Interviewer: A tryptophan sits on a loop beside the strands of our target, a cyclic nucleotide-binding domain-containing protein from Paracoccus. The binder is a 73-residue miniprotein.

Target sequence: MSHRLTELHRRIAGQSRLFAGLPAGMTDRLLDSAQVLRLARGQALFHQGDPATAIHIMAEGWVKLYRIAPNGAEAVVGVMTRGQSFGEPIALRRADYPVSAEASTASEVVALPAQAFAEPAASRFPEAASSILWRPSCTCKALASRSSS

Starting binder: MTAKEKAEMIIKEVGLADSKFFRDLLAYLESKGGDVPDDELRRWLRTQYKKLEFSDDEADFMADHNVDPLKNQ

Predicted starting complex, target first:
Amino acid sequence: MSHRLTELHRRIAGQSRLFAGLPAGMTDRLLDSAQVLRLARGQALFHQGDPATAIHIMAEGWVKLYRIAPNGAEAVVGVMTRGQSFGEPIALRRADYPVSAEASTASEVVALPAQAFAEPAASRFPEAASSILWRPSCTCKALASRSSS
Amino acid sequence: MTAKEKAEMIIKEVGLADSKFFRDLLAYLESKGGDVPDDELRRWLRTQYKKLEFSDDEADFMADHNVDPLKNQ
């Protein structure tokens, strides 16, 4: 039926670490661009290799993340549940999803177009753009190794 | 909850008892007494993703993503 976010969807998604440190009102503006996807158990959210055009925030349920290994075997390598997001750095770099996502339970997922982040947040709020593109909790060597060398 | 207790909950909720990745995760966490600092867990996860032939950038992204549900306390 409707892909429109409810108040509960907005509250759960708005508490995601994805939005940490954003100015007042910015989270709401970003969520205005979002849709809710309702998945039955076994339904795919996205497939490995798909262009990552959306950032996903779990509102309810469980989604497993899996990869097809070189030998053809499927390996579950992660999960998502309520309040967790996926795809931020991949989508903002215009890369492809490195894993497939499939609902393990009936699920509700907030899909936010990646373009909504790139335009308003990056130009007006460098701290927020840094938080979105490269989460501050990510102090890993990946940030250093991904310098433009 | 410890990272091991959270991993056990995830395995039960999602039905991952037969997942080598999650069994290896449990064994690792057990060898560490049930929990580890975030940076240590992230480095270990990154190694696992590299064994599954994720690129450097993909492994870093996946490791950062999976630390969150295990250590969000």

How do they meet?

Designer: Every structure and outcome here is computed, not measured. The binder's first helix covers that tryptophan, Trp62. Its middle helices lie against the target strand carrying Val76 and Val77, and its fourth helix covers target Phe86 and Val99. Each mutant is compared with the template, the best design so far.

Interviewer: Is E13L with M62F an upgrade?

Designer: No, it's a large predicted downgrade. Binder Leu13 still touches target Trp62, and binder Phe62 adds target Pro98 to the methionine's partners, Phe86 and Val99. But binder Glu53 loses its backbone hydrogen bond to target Arg67. The rigid ring may fit less well, though either swap could be responsible.

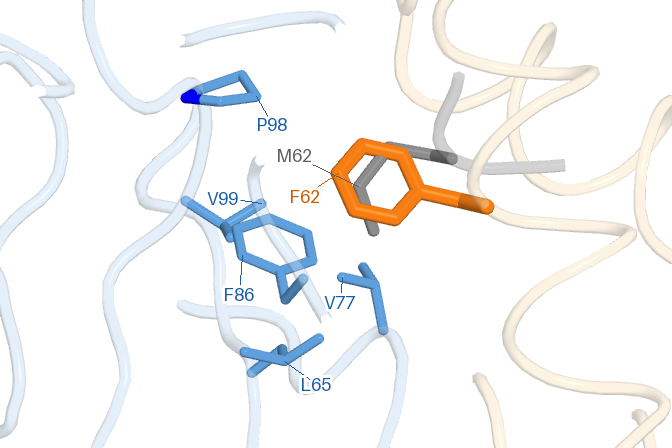
M62F near target Phe86, Pro98 and Val99, with the old side chain gray, the new one orange and target residues blue. Each close-up shows one of several predicted models, with close polar atoms joined by dashes; the discussion ignores those that don't recur across predictions.

Interviewer: Does A7V with E53G outperform the template?

Designer: It's predicted to underperform. Binder position 7 has no steady contact either way. Gly53 loses the backbone bond to target Arg67 and only grazes target Pro70, and the binder shifts. Glycine may leave this loop too flexible.

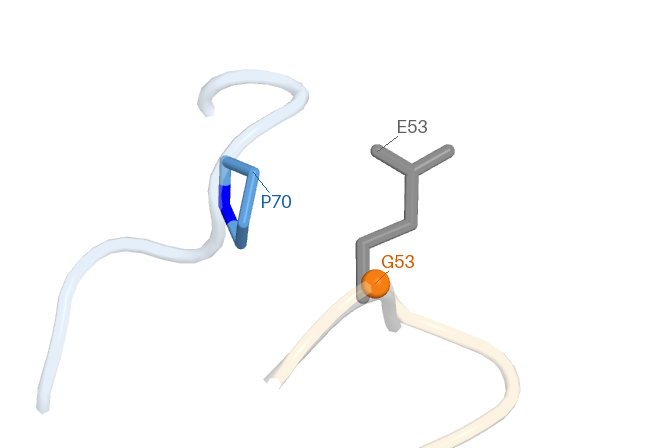
E53G near target Pro70, with the old binder laid onto the new pose.

Interviewer: Are E13K and S19M likely to hurt?

Designer: Yes, badly, the prediction says. Binder Glu13 lay against target Trp62 and Ser19 skimmed target Val76, but the mutant has no reliable placement, so contacts can't tell us why.

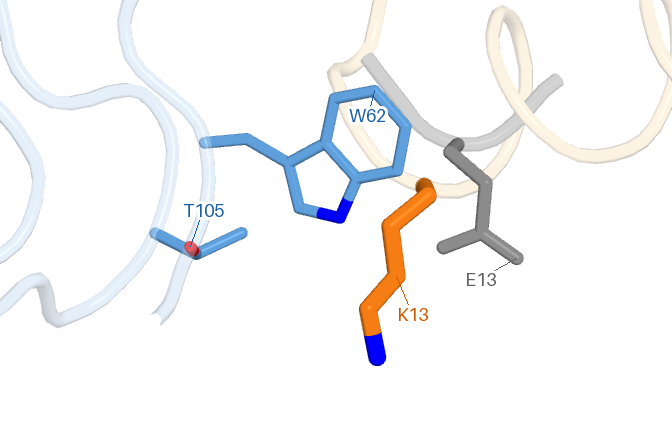
E13K near target Trp62 and Thr105.

Interviewer: Would F21Y with F54M be an upgrade?

Designer: No, a steep predicted downgrade. The pose shifts, and binder residue 21 moves from target Val77 to Ala75. Binder Met54 keeps target Arg67 and reaches Val77, but gives up Pro98 and Val99. Phenylalanine's flat ring may span that patch better.

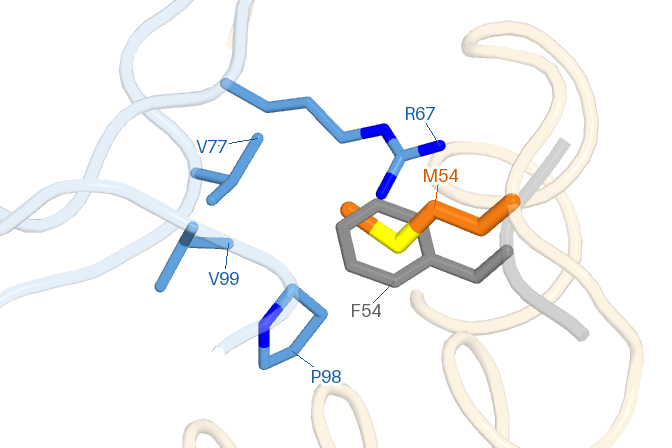
F54M among target Arg67, Val77, Pro98 and Val99.

Interviewer: Is it correct that I10K with N72L beats the template?

Designer: Incorrect; it's predicted to do far worse, with no dependable pose. Binder Ile10 rested on target Trp62 and Val79, while Asn72 only brushed target Arg17. A charge at that greasy first spot is a plausible cause.

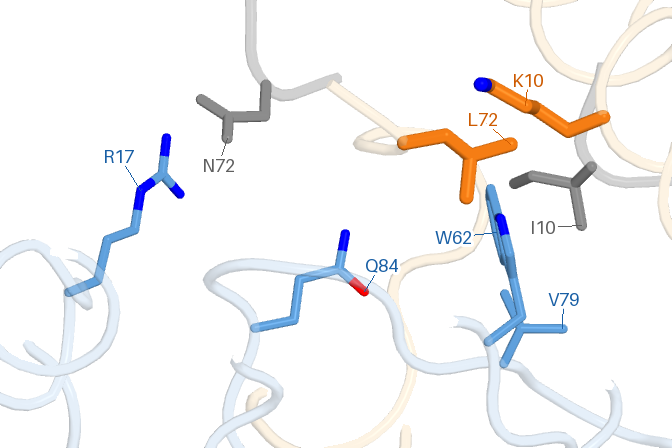
N72L and I10K near target Arg17, Trp62, Val79 and Gln84, with the mutant laid onto the earlier pose.

Interviewer: Could I10V with F22Y hurt the interaction?

Designer: No, they're expected to help, and this becomes the template. Binder Val10 keeps target Trp62 and Val79, and Tyr22 keeps target Val76 while leaving Gly78. Binder Asn66 moves its hydrogen bond from the target's Val77 backbone to Val79's, and the backbone of binder Pro69 bonds to target Gln84. These conservative swaps may help the fourth helix settle.

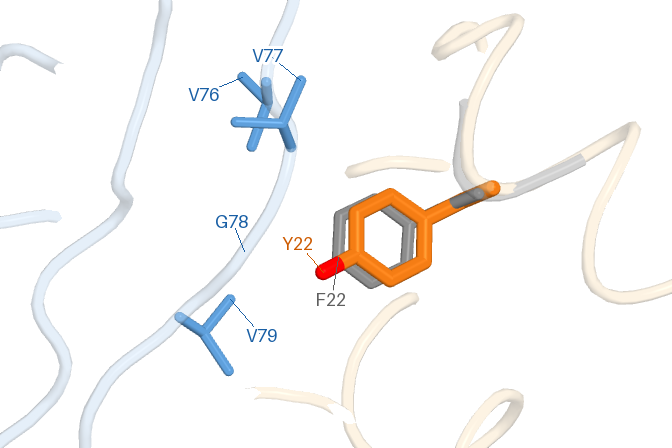
F22Y beside target Val76, Val77, Gly78 and Val79.

Interviewer: Is D64Y with N66L an upgrade?

Designer: It's a sideways move in the predictions, so we keep the template. Binder Tyr64 reaches target Trp134, where the aspartate had no steady partner. Leu66, however, can't make asparagine's side-chain bond to the target's Val79 backbone. Gain and loss may cancel.

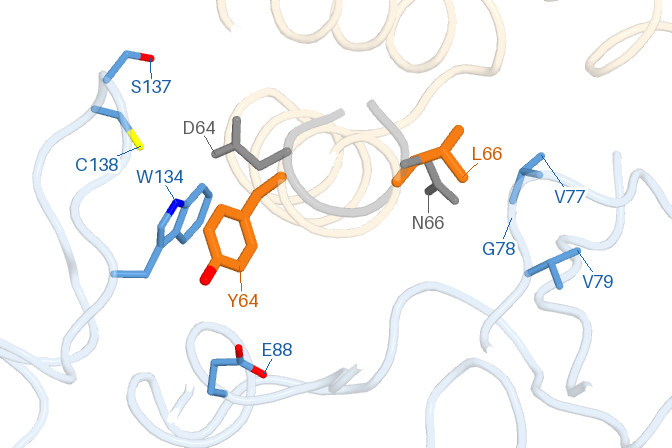
D64Y and N66L near target Val77, Gly78, Val79 and Trp134.

Interviewer: Does E13Q with D60G outperform it?

Designer: No, it falls far short in the predictions. Binder Gln13 still touches target Trp62, and position 60 has no steady contact before or after. Yet the pose shifts, and binder Asp57 loses its salt bridge to target Arg93. Glycine may weaken the fourth helix, or the charge at 13 may matter.

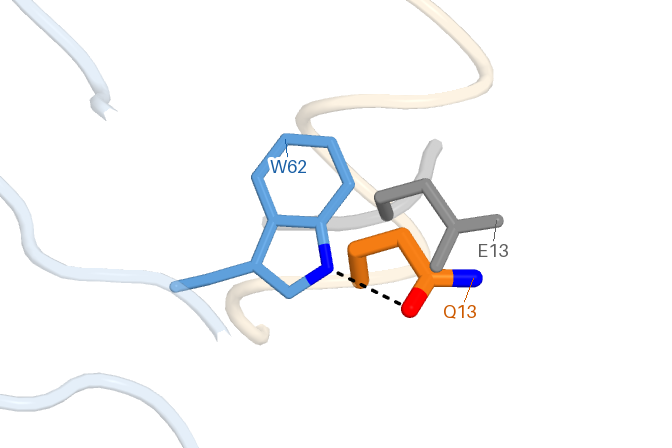
E13Q beside target Trp62.

Interviewer: Is L16I with F61L likely to do harm?

Designer: Yes, considerable predicted harm. Binder Ile16 stays on target Val76. But where binder Phe61 covered target Phe86, Pro89 and Ile90, leucine reaches only Ile90, and the pose shifts. It's probably too small for that surface.

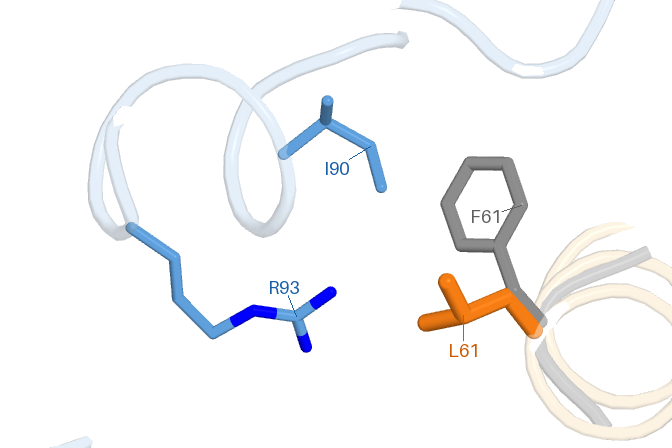
F61L near target Ile90 and Arg93, with the old binder laid onto the new pose.

Interviewer: Are E53M and L70I a step up?

Designer: No, predicted binding is about level, and neither is kept. Binder Met53 preserves the bond to target Arg67, which uses the binder's backbone and so needs no acidic side chain. Binder Ile70 merely brushes target Trp62, where leucine packed against it, apparently at little cost.

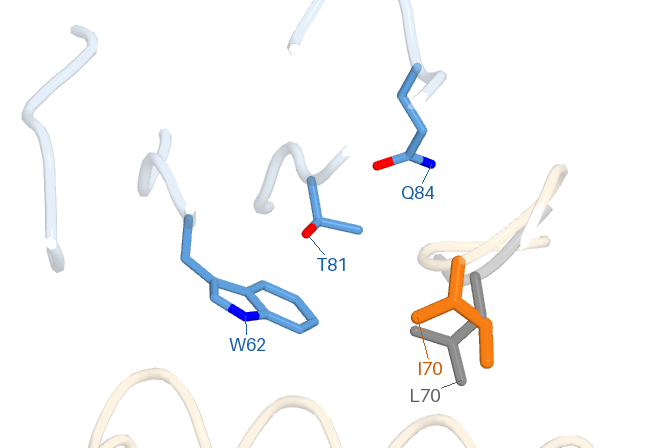
L70I near target Trp62, Thr81 and Gln84.

Interviewer: Would you say E58Y with F61W outperforms the template?

Designer: No, it's predicted to underperform badly, without a trustworthy pose. Binder Glu58 lay on target Pro98, and Phe61 on target Phe86, Pro89 and Ile90. Both replacements are bulkier, so crowding is possible.

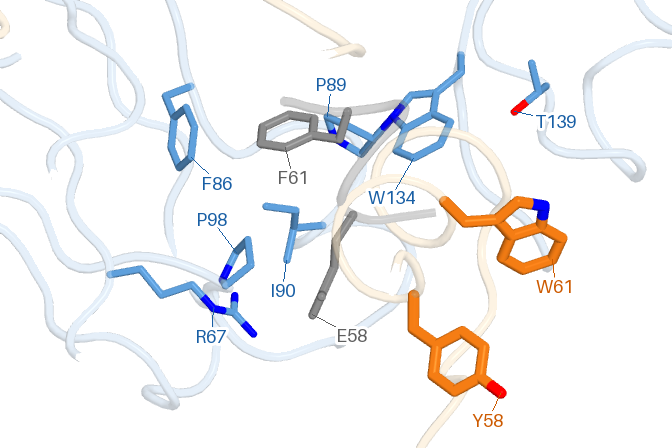
F61W and E58Y near target Arg67, Phe86, Pro89, Ile90 and Pro98, with the mutant laid onto the earlier pose.

Interviewer: Might L52Q with M62E hurt?

Designer: Yes, severely, by prediction, and no clear pose emerges. Binder Leu52 only skirted target Arg67 and Val77, but Met62 sat on target Phe86 and Val99. Burying a carboxylate against those hydrocarbons would probably be costly.

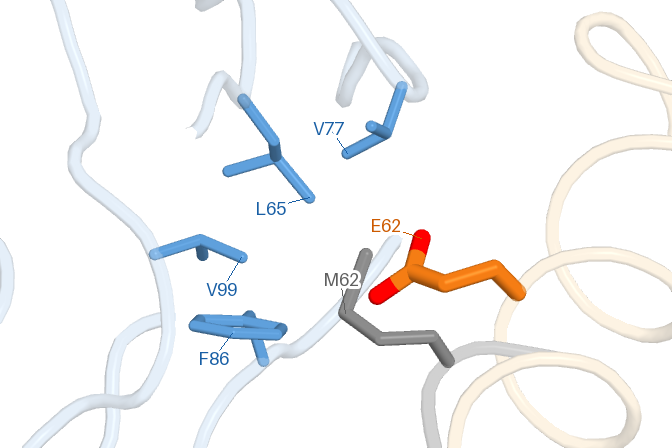
M62E near target Leu65, Val77, Phe86 and Val99.

Interviewer: Is F21V with Y49F an upgrade?

Designer: It's a big predicted downgrade. Binder Val21 loses target Val77 and barely reaches Val76. Binder Phe49 still touches target Val77, but lacks the hydroxyl that bonded to its backbone. The pose shifts, perhaps because both holds on the strand weaken together.

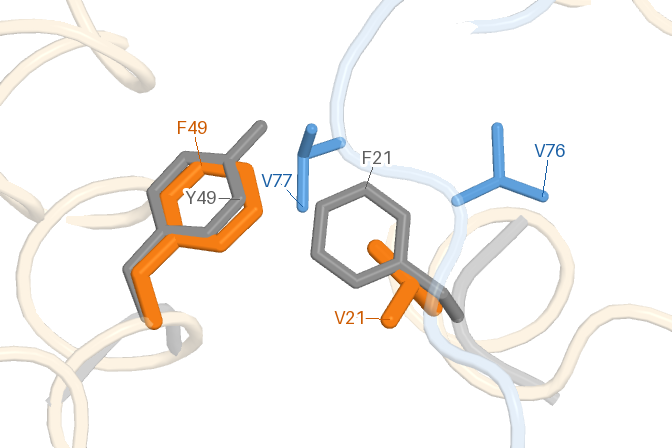
Y49F and F21V near target Val76 and Val77, with the old binder laid onto the new pose.

Interviewer: Does D18S with H65W beat the template?

Designer: It does in the predictions, and becomes our template. Binder position 18 makes no steady contact either way. Binder His65 touched target Phe86 and bonded to the Val79 backbone. Trp65 keeps Phe86, adds target Leu65, Gly78 and Met80, and bonds to the target's Ser85 backbone instead. Binder Asp68 also regains a salt bridge with target Arg17. The larger ring probably fills this pocket better while still donating a hydrogen bond, though it isn't tried alone.

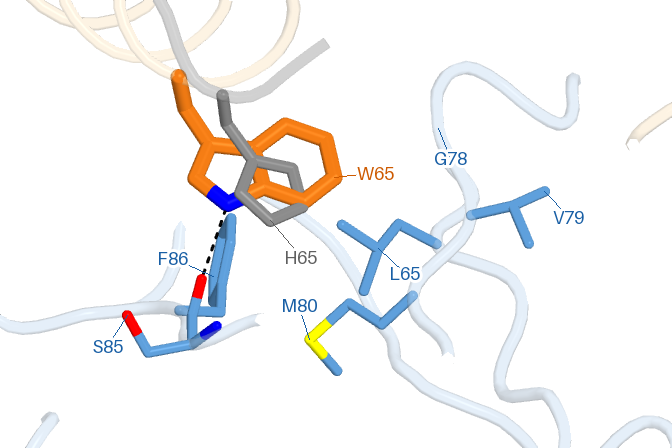
H65W among target Leu65, Gly78, Val79, Met80, Ser85 and Phe86.

Interviewer: Will E53T with F54W hurt binding?

Designer: Yes, the predicted loss is large. Binder Thr53 drops the backbone bond to target Arg67 and scarcely touches Pro70. Binder Trp54 keeps target Arg67 and Val99 but trades Pro98 for Val77, and the pose shifts. As with methionine, replacing Phe54 coincides with losing Pro98, which suggests a shape-specific fit.

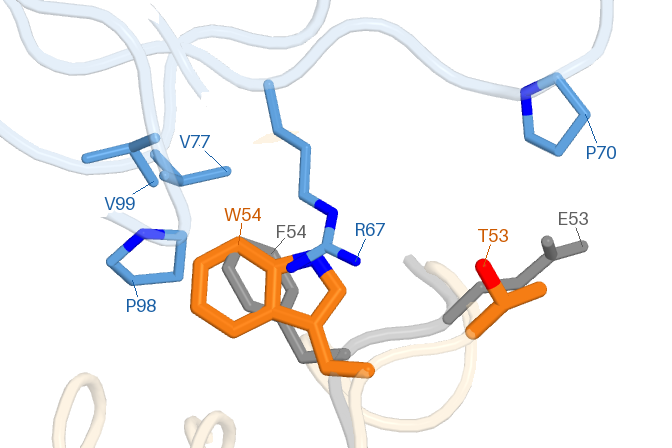
F54W and E53T near target Arg67, Pro70, Val77, Pro98 and Val99.

Interviewer: Is E13F with M62L an improvement?

Designer: No, it's predicted to be far worse, with no credible pose. Binder Glu13's contact with target Trp62 and Met62's with target Phe86 and Val99 are both at stake. Leucine is hydrophobic too, so methionine's slender shape may matter, but these swaps can't be separated.

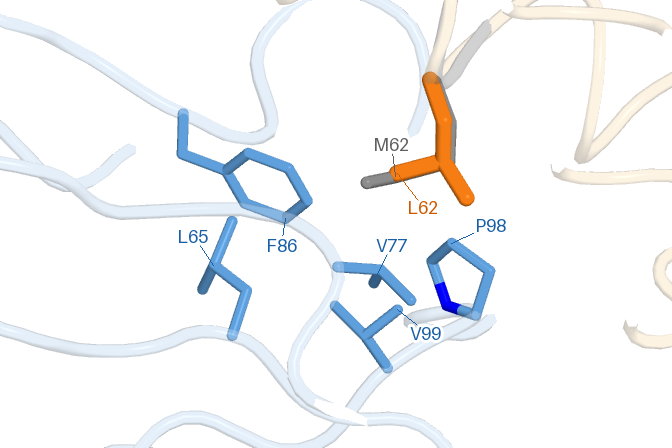
M62L near target Leu65, Phe86 and Val99, with the mutant laid onto the earlier pose.

Interviewer: Does D68P with N72E outperform the template?

Designer: It underperforms heavily in the predictions, and sits in a different pose. Binder Pro68 touches target Ser137 in place of the salt bridge to Arg17, and Glu72 loses asparagine's faint contact with that arginine. Proline removes a charge and may also distort the helix.

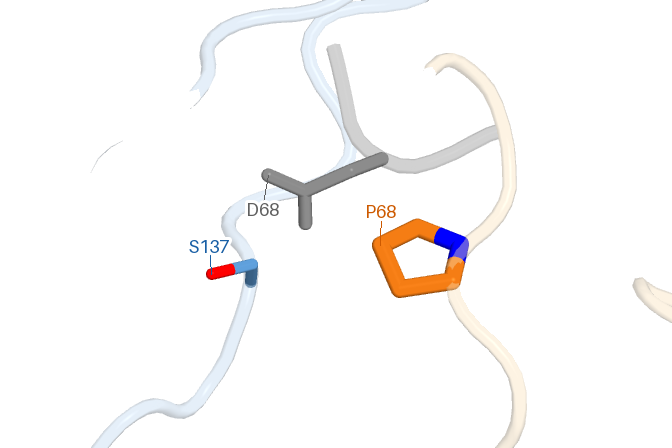
D68P near target Ser137, with the old binder laid onto the new pose.

Interviewer: Are V10I and P69N likely to hurt?

Designer: No, they should help, by prediction, and both enter the template. Binder Ile10, the original residue, touches target Val79 as valine did. Binder Pro69 only grazed target Gln84, whereas Asn69 hydrogen-bonds to it and to the target's Val79 backbone. An amide can donate and accept bonds, which probably suits this polar edge.

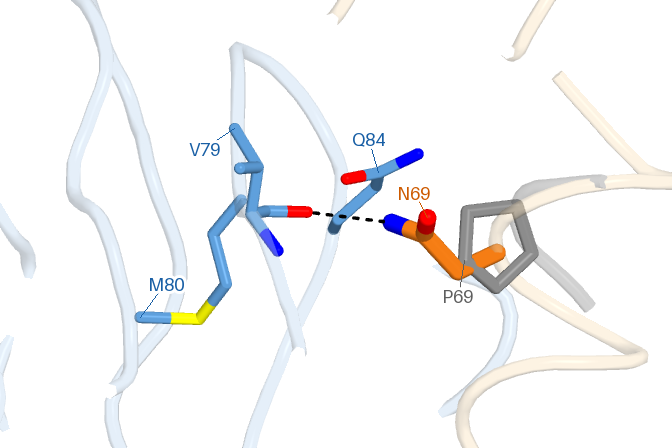
P69N beside target Val79, Met80 and Gln84.

Interviewer: Is F21H with D57Q an upgrade?

Designer: It's a predicted sideways move, so the template stays. Binder His21 touches target Val77 only lightly, Gln57 gives up an already faint contact with target Arg93, and binder Tyr49 loses its bond to the Val77 backbone. Binder Leu52 gains a backbone bond to target Arg67, perhaps compensating. So neither Phe21 nor that Tyr49 bond looks indispensable.

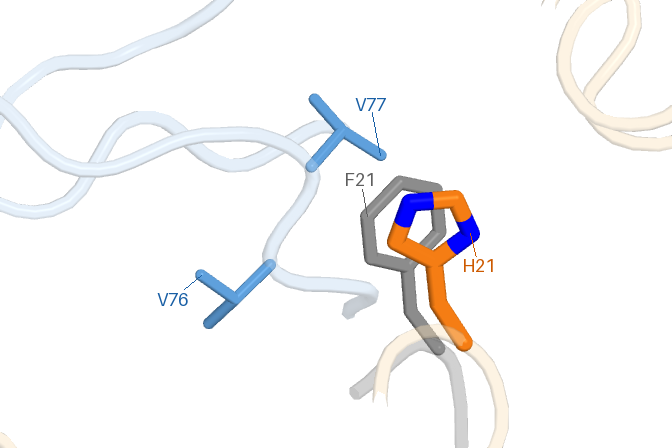
F21H beside target Val76 and Val77.

Interviewer: Which design comes out best overall?

Designer: The one carrying D18S, F22Y, H65W and P69N, with position 10 back to isoleucine. It's predicted to bind far better than the start, with a confidently modelled interface.

Final binder: MTAKEKAEMIIKEVGLASSKFYRDLLAYLESKGGDVPDDELRRWLRTQYKKLEFSDDEADFMADWNVDNLKNQ

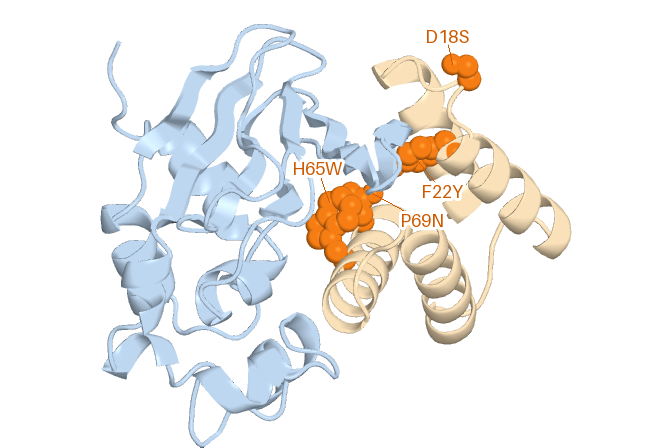
The final complex, with the target pale blue, the binder pale orange and side chains that differ from the start as orange spheres.

Interviewer: What does this target want from a binder?

Designer: The predictions favor a closely fitted hydrophobic center. That means binder Phe54 on target Arg67, Pro98 and Val99, Phe61 and Met62 around target Phe86, and Trp65 reaching target Leu65 and Met80. Along the strand, they favor isoleucine or valine at binder position 10 against target Val79, and rings at 21, 22 and 49 near target Val76 and Val77.

Around that, they favor hydrogen-bonding side chains: binder Tyr22 and Asn69 to the target's Val79 backbone, and Tyr49 and Asn66 to Val77's. Binder Glu58 and Asp68 pair with target Arg67 and Arg17. Keep binder Glu13 beside target Trp62, since every mutant replacing it fares far worse, although the contacts don't explain why.

The predictions argue against resizing binder residues 54, 61 or 62, putting charges on the greasy patches, adding glycine or proline to the fourth helix, and disturbing the backbone bond at binder position 53. Because the swaps all come in pairs, each single-position preference remains an inference.